Interviewer: The target is the DNA-binding response regulator VicR, from Bacteria division CPR2.

Target sequence: MKILVIEDEKILAQTIEKSLQQIGHEIELAFDGEEGLDRANSVKDINLILLDLMLPIKDGFTVLDELKQNEKTKNIPVIIMSNIAEEAKIKQGEDMGANGYLIKSNLSIEELSEIVNRFA

Starting nanobody: QVQLQESGGGLVQPGGSLRLSCAASGFTDSINAMGWFRQAPGKEREFVAASSWTFIITNYADSVKGRFTISTDNAKNTVYLQMNSLNSGDTAVYYCAASKEKFGFGPDEDLYDYWGQGTQVTVSS

Predicted structure:
Amino acid sequence: MKILVIEDEKILAQTIEKSLQQIGHEIELAFDGEEGLDRANSVKDINLILLDLMLPIKDGFTVLDELKQNEKTKNIPVIIMSNIAEEAKIKQGEDMGANGYLIKSNLSIEELSEIVNRFA
Amino acid sequence: QVQLQESGGGLVQPGGSLRLSCAASGFTDSINAMGWFRQAPGKEREFVAASSWTFIITNYADSVKGRFTISTDNAKNTVYLQMNSLNSGDTAVYYCAASKEKFGFGPDEDLYDYWGQGTQVTVSS
Repeated sequence: MKILVIEDEKILAQTIEKSLQQIGHEIELAFDGEEGLDRANSVKDINLILLDLMLPIKDGFTVLDELKQNEKTKNIPVIIMSNIAEEAKIKQGEDMGANGYLIKSNLSIEELSEIVNRFA
Repeated sequence: QVQLQESGGGLVQPGGSLRLSCAASGFTDSINAMGWFRQAPGKEREFVAASSWTFIITNYADSVKGRFTISTDNAKNTVYLQMNSLNSGDTAVYYCAASKEKFGFGPDEDLYDYWGQGTQVTVSS
């Protein structure tokens, strides 16, 4: 499936890209929130968005809100990937329509791959 | 060792709403995900939605995105399906399913180890 990864840490983004490509997914990368929104609107057939909350230019919650307000993108599942583990932030993501909230420090690349495969 | 009981099915007019419930009992410590499938007459059973108990994750079939919401009460071992904007294509027997798999919140029926008896949802004009 086609996955948009919005992550400003380039080494991590490329590691995610390579790992998911090896198991047959197409990956679009965006390194800030504004680029992420542009890709979400312009790239056809995105099936899943992996969204970091800590992004330059436009933060991840603002990105999530805009994705869910836009008719073209509101039905694309969004999984938040963050090191922020506060219950209030997790609830905020859920209330704003995220399909998941994953704590990056608790998650291996192998586990991420298995999770992503369940959305195919 | 796990029993699943669906409730909340019934007859509803197009555009209407229903809320399904599924309670798990027995040896429920092994459950890592719960979800819903449905089967219309003459068709194969299809995935509707699933929720992970291991991760904070919900997963939906394309046909129900934006209309259906899965939620869970892990303290009560219960999963819910809120169904809004129902149309005739949603008429089916709805089955609750539970998985022992760590990643058992996907569309593949083979991920699910336990199944309910089903509840009928009928959308009529």

All structures and outcomes here are computed predictions, not measurements.

The first step is F103I, numbering sequentially along each chain. Does binding get worse or better?

Designer: Much worse, the prediction says. Phe103, in the binder's CDR3 loop, rests against the target's helix residues Glu111, Glu114, Ile115 and Arg118, and its backbone hydrogen-bonds to Arg118. With isoleucine, no reliable bound arrangement emerges. A smaller, branched side chain probably cannot cover the helix as the flat ring does.

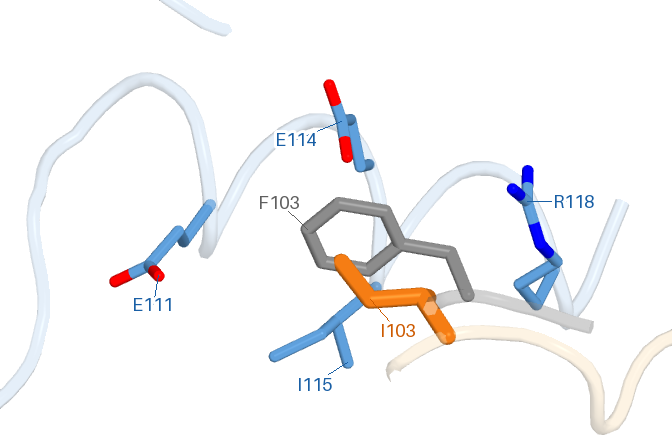
F103I, with the old side chain in gray, the new one in orange, and target residues Glu111, Glu114, Ile115 and Arg118 in blue. In every panel, a dashed line is a polar contact in that particular model; some don't hold up in repeat predictions, and the text doesn't count them.

Interviewer: How would you categorise G106R: affinity-enhancing, affinity-reducing or affinity-neutral?

Designer: Strongly affinity-reducing, as modelled. Gly106 in CDR3 only grazes the target's Arg118, and the arginine variant cannot be placed on the target with confidence. Like charges may repel here, or losing glycine may itself be the problem.

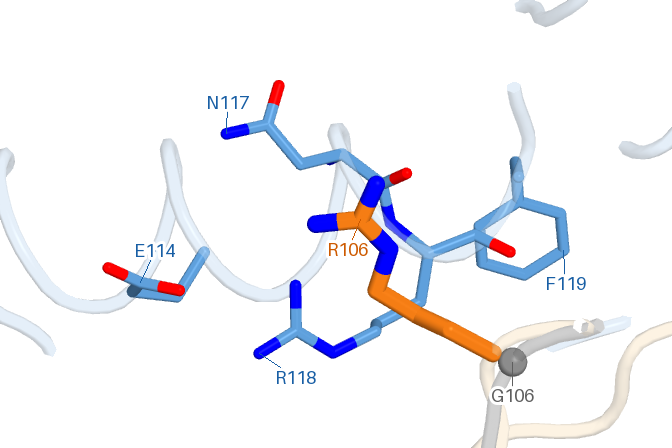
G106R laid onto the earlier design's pose, with target residues Glu114, Asn117, Arg118 and Phe119.

Interviewer: Is G106P deleterious to binding?

Designer: Yes, it is predicted to be highly deleterious. Glycine's light touch on the target's Arg118 gives way to an uncertain complex. Proline is uncharged, so repulsion cannot explain both results. Its ring restricts the backbone, which suggests the loop needs a shape that glycine permits.

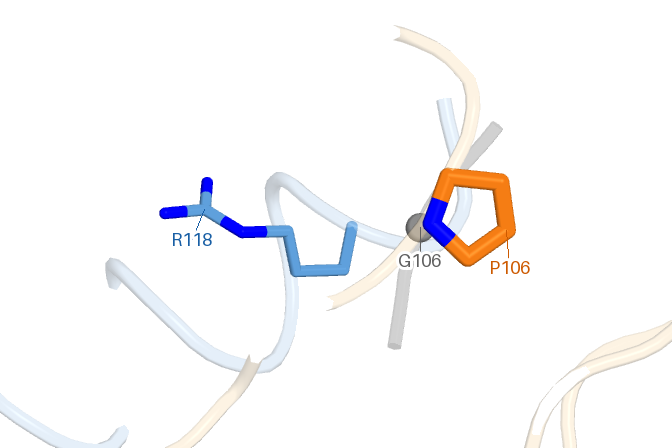
G106P laid onto the earlier design's pose, beside the target's Arg118.

Interviewer: Does binding get worse or better with G106W?

Designer: Far worse, by prediction. The largest side chain now occupies a position that had none, next to the target's Arg118, and the binder finds no dependable placement. Crowding could add to the cost of losing glycine's flexibility.

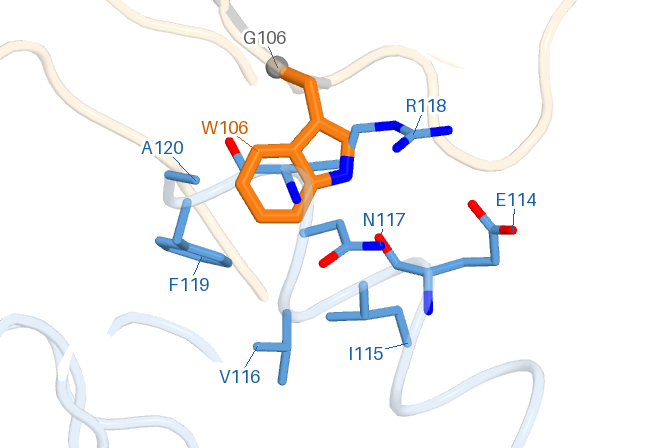
G106W laid onto the earlier design's pose, with target residues Glu114 through Ala120.

Interviewer: Which category does F103W fall into?

Designer: Affinity-reducing, by a large computed margin. Tryptophan keeps an aromatic face, yet no trustworthy arrangement replaces phenylalanine's fit between the target's Glu111 and Arg118. Aromatic character alone appears insufficient, and the ring's size and shape probably matter too.

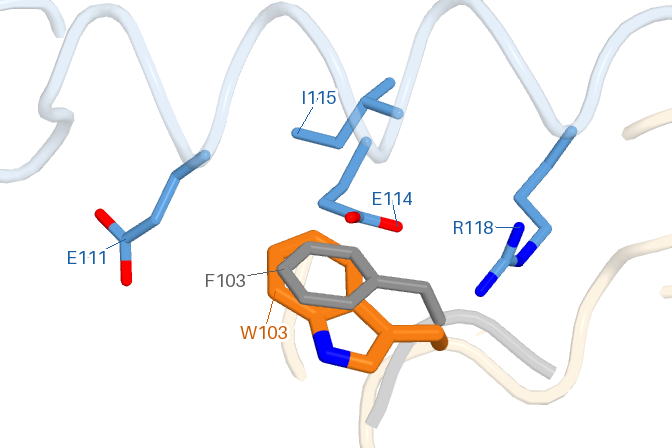
F103W with target residues Glu111, Glu114, Ile115 and Arg118.

Interviewer: Is F105Y deleterious?

Designer: Yes, severely so in the prediction. Phe105 in CDR3 lies against the target's Ile115 and Arg118. Tyrosine adds only a hydroxyl, but the binder's position becomes uncertain. That polar group may lack room or a hydrogen-bonding partner.

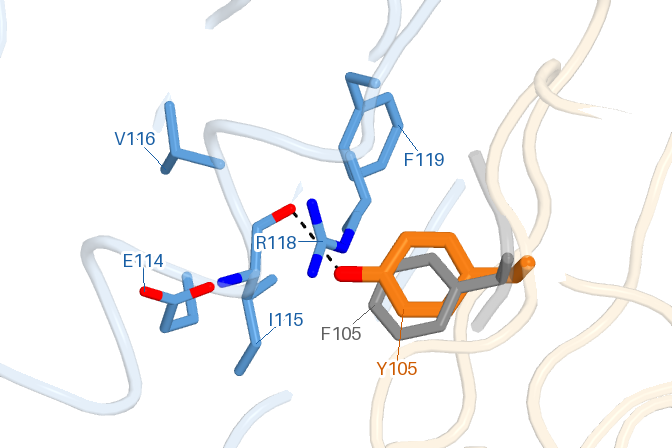
F105Y with target residues Glu114, Ile115, Val116, Arg118 and Phe119.

Interviewer: Is binding worse or better with I56V?

Designer: Most likely neither, as predicted binding is about the same. Ile56, in the binder's CDR2, touches the target's Ile90 and Tyr101 and pairs with Tyr101 through a backbone hydrogen bond. Valine, similarly branched, keeps all this and also touches the target's Glu94, while the binder's Ile57 loses contact with the target's Ile79. The starting design remains the running best.

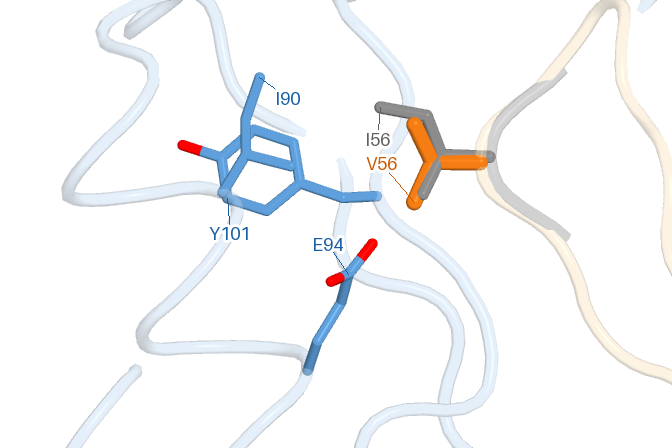
I56V with target residues Ile90, Glu94 and Tyr101.

Interviewer: How would you categorise I57S?

Designer: It is expected to be sharply affinity-reducing. Ile57 in CDR2 nestles among the target's Ile79, Leu102 and Phe119, a hydrophobic patch where strands meet a helix. Serine yields no convincing complex, presumably because it is too small and polar to fill that space.

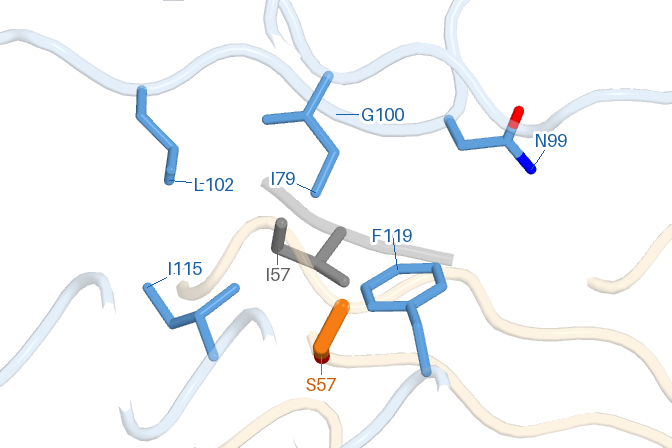
I57S laid onto the earlier design's pose, with target residues including Ile79, Leu102, Ile115 and Phe119.

Interviewer: Is W53R deleterious to binding?

Designer: No, it is predicted to be advantageous, and it joins the running best. Neither tryptophan nor arginine at this CDR2 position keeps a consistent contact with the target, so the contacts do not explain the gain.

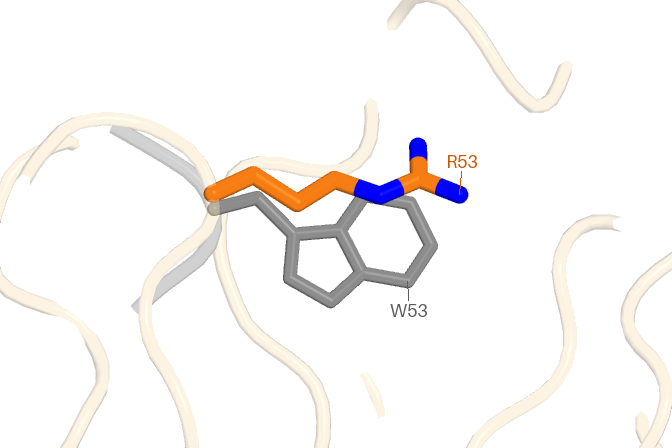
W53R, with no target residue close enough to be drawn.

Interviewer: With Arg53 in place, does E101D make binding worse or better?

Designer: Neither to any real extent, as computed. This CDR3 residue makes no lasting target contact as glutamate or as the shorter aspartate. The binder's Phe103 stops packing against the target's Arg118, at little apparent cost. The substitution is not kept.

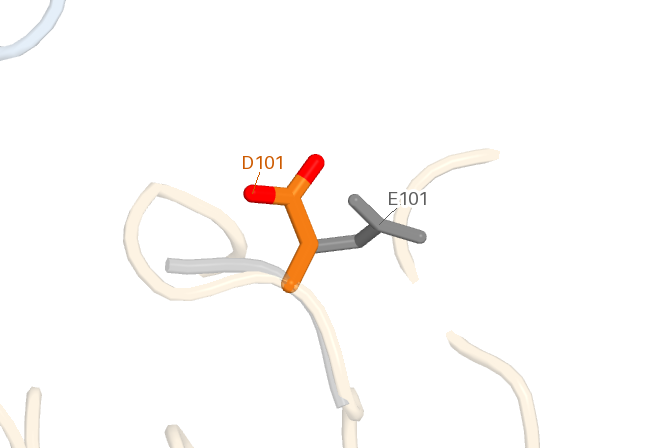
E101D, with no target residue near enough to appear.

Interviewer: Is G106S affinity-enhancing, affinity-reducing or affinity-neutral?

Designer: Markedly affinity-reducing, in the prediction. Serine presses against the target's Arg118, which glycine only brushes, and the binder's Pro107 gains contact with the target's Ala120. Those additions do not explain the loss. Since even a small side chain fares badly, I infer that the loop depends on glycine's backbone freedom.

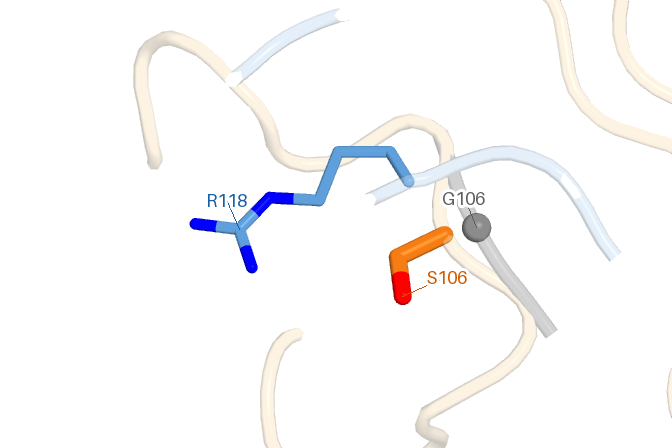
G106S beside the target's Arg118.

Interviewer: Is T58Y deleterious?

Designer: No, modelled binding improves. Thr58 in CDR2 hydrogen-bonds to the backbone of the target's Asn99. Tyrosine preserves the backbone pairing, packs against the target's Glu94 and Asn99, and adds a hydrogen bond to Glu94. A long ring with a polar tip seems to suit this polar edge of the site. The running best now carries W53R and T58Y.

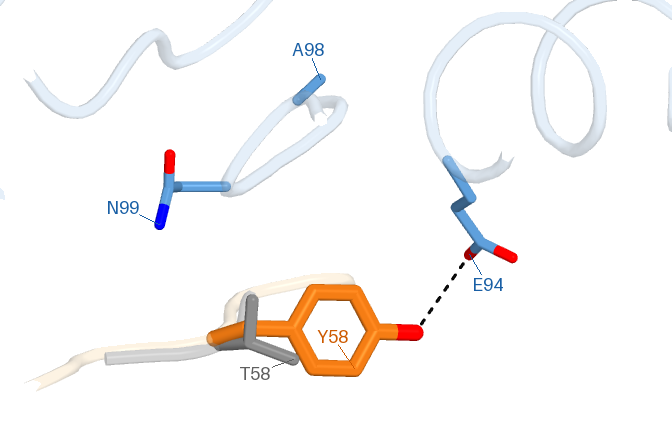
T58Y with target residues Glu94, Ala98 and Asn99.

Interviewer: Does binding get worse or better with F103Q?

Designer: It is expected to get much worse. The ring that spans the target's Glu111, Glu114, Ile115 and Arg118 is gone, and the complex becomes unreliable. Glutamine could in principle hydrogen-bond to the charged residues, but this surface apparently prefers phenylalanine's fit against Ile115 and their hydrocarbon stems.

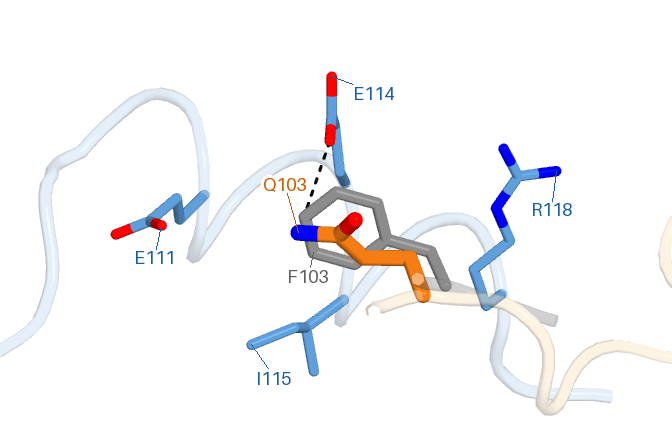
F103Q with target residues Glu111, Glu114, Ile115 and Arg118.

Interviewer: How would you categorise I56V on this running best?

Designer: Roughly affinity-neutral, as predicted. The binder's Ile56 now touches the target's Glu94 as well as Ile90 and Tyr101. Valine gives up Glu94 but retains the rest, including the backbone bond, while the binder's Tyr58 stops packing against the target's Asn99. Isoleucine's extra carbon seems to matter little, and Ile56 stays.

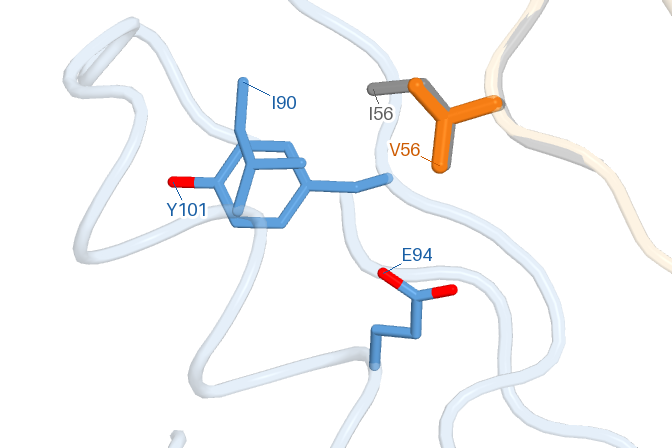
I56V beside target residues Ile90, Glu94 and Tyr101.

Interviewer: Is Y58R deleterious to binding?

Designer: Yes, the predicted loss is large. Arginine keeps the backbone bonds to the target's Asn99 and forms a salt bridge with its Glu94, but tyrosine's packing against both disappears. A charge pair on a flexible side chain probably cannot make up for the ring's fit, and Tyr58 is retained.

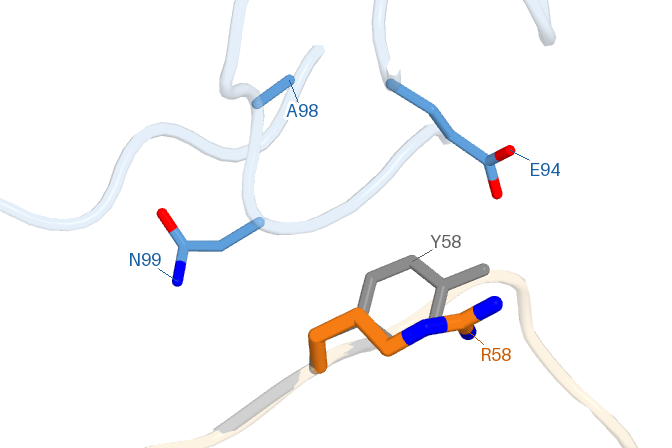
Y58R with target residues Glu94, Ala98 and Asn99.

Interviewer: Is binding worse or better with I57F?

Designer: Far worse, as modelled. In the running best, Ile57 contacts the target's Ile79, Leu102, Ile115 and Phe119. Phenylalanine is also hydrophobic, yet leaves the binder without a credible placement. Taken with the serine result, this suggests that the patch selects for size and shape.

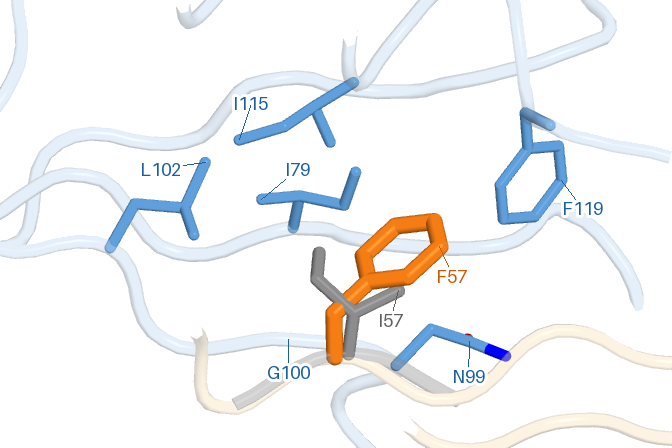
I57F with target residues including Ile79, Leu102, Ile115 and Phe119.

Interviewer: Which category fits F55N?

Designer: Affinity-reducing, and heavily so by prediction. Phe55 in CDR2 covers the target's Leu102 and Ile115, whereas asparagine reaches only Leu102. The binder's Ile56 also loses its packing and backbone bond with the target's Tyr101, and Ile57 parts from the target's Ile79. The ring may help hold this whole stretch of CDR2 in place.

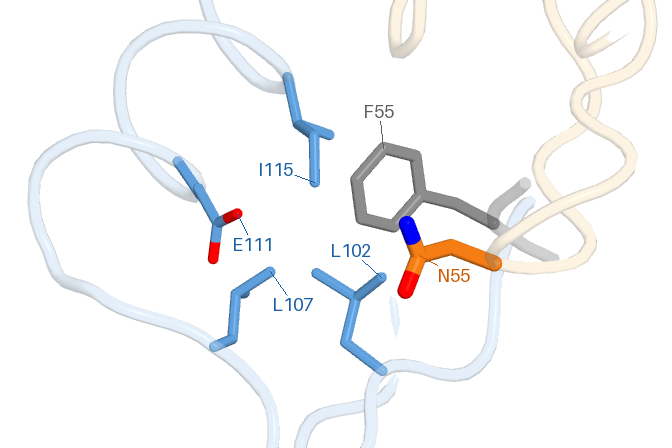
F55N with target residues Leu102, Leu107, Glu111 and Ile115.

Interviewer: Is G106D deleterious?

Designer: Yes, computed binding is much poorer. Aspartate turns glycine's faint contact with the target's Arg118 into packing and a salt bridge, but the binder's Phe103 loses its backbone hydrogen bond to that arginine. As with the other replacements here, disturbing the loop plausibly costs more than a side chain can return. Gly106 stays.

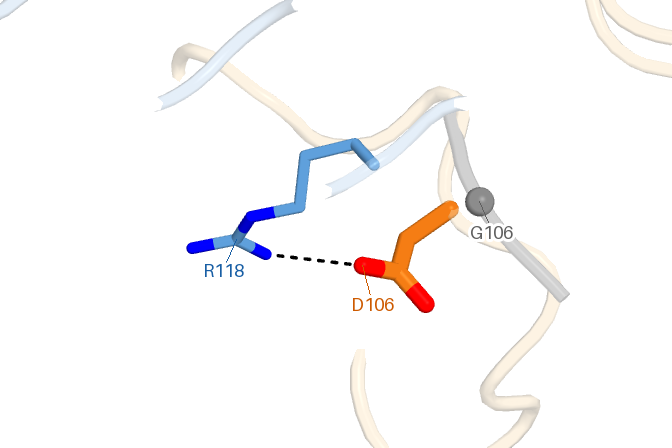
G106D beside the target's Arg118.

Interviewer: Which design is best overall?

Designer: The one with W53R and T58Y. It is predicted to bind far better than the start, with a confidently modelled interface.

Its sequence is: QVQLQESGGGLVQPGGSLRLSCAASGFTDSINAMGWFRQAPGKEREFVAASSRTFIIYNYADSVKGRFTISTDNAKNTVYLQMNSLNSGDTAVYYCAASKEKFGFGPDEDLYDYWGQGTQVTVSS

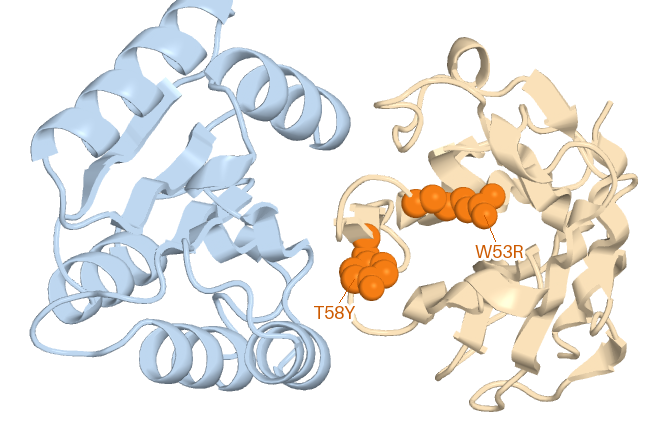
The whole final complex, with the target in pale blue, the binder in pale orange, and the side chains from W53R and T58Y as orange spheres.

Interviewer: What does this target want from a binder?

Designer: The predictions favor closely fitted hydrophobic side chains alongside backbone pairing. In CDR2, that means phenylalanine at 55 over the target's Leu102 and Ile115, isoleucine or valine at 56 along its Tyr101, isoleucine at 57 in the hydrophobic patch, and tyrosine at 58 against its Glu94 and Asn99. Arginine is favored over tryptophan at 53, for reasons the contacts leave open.

In CDR3, they favor phenylalanine at 103 and 105 against the target's helix around Ile115 and Arg118, with glycine at 106. The binder's Asn59, Lys65 and Leu111 also make contact, and its Lys102 forms a salt bridge with the target's Glu111, but no step tests them.

The predictions argue against replacing Gly106, putting polar groups at 55, 57, 103 or 105, and resizing the hydrophobic residues at 57 or 103. They also argue against trading Tyr58's packing or Gly106's flexibility for a salt bridge.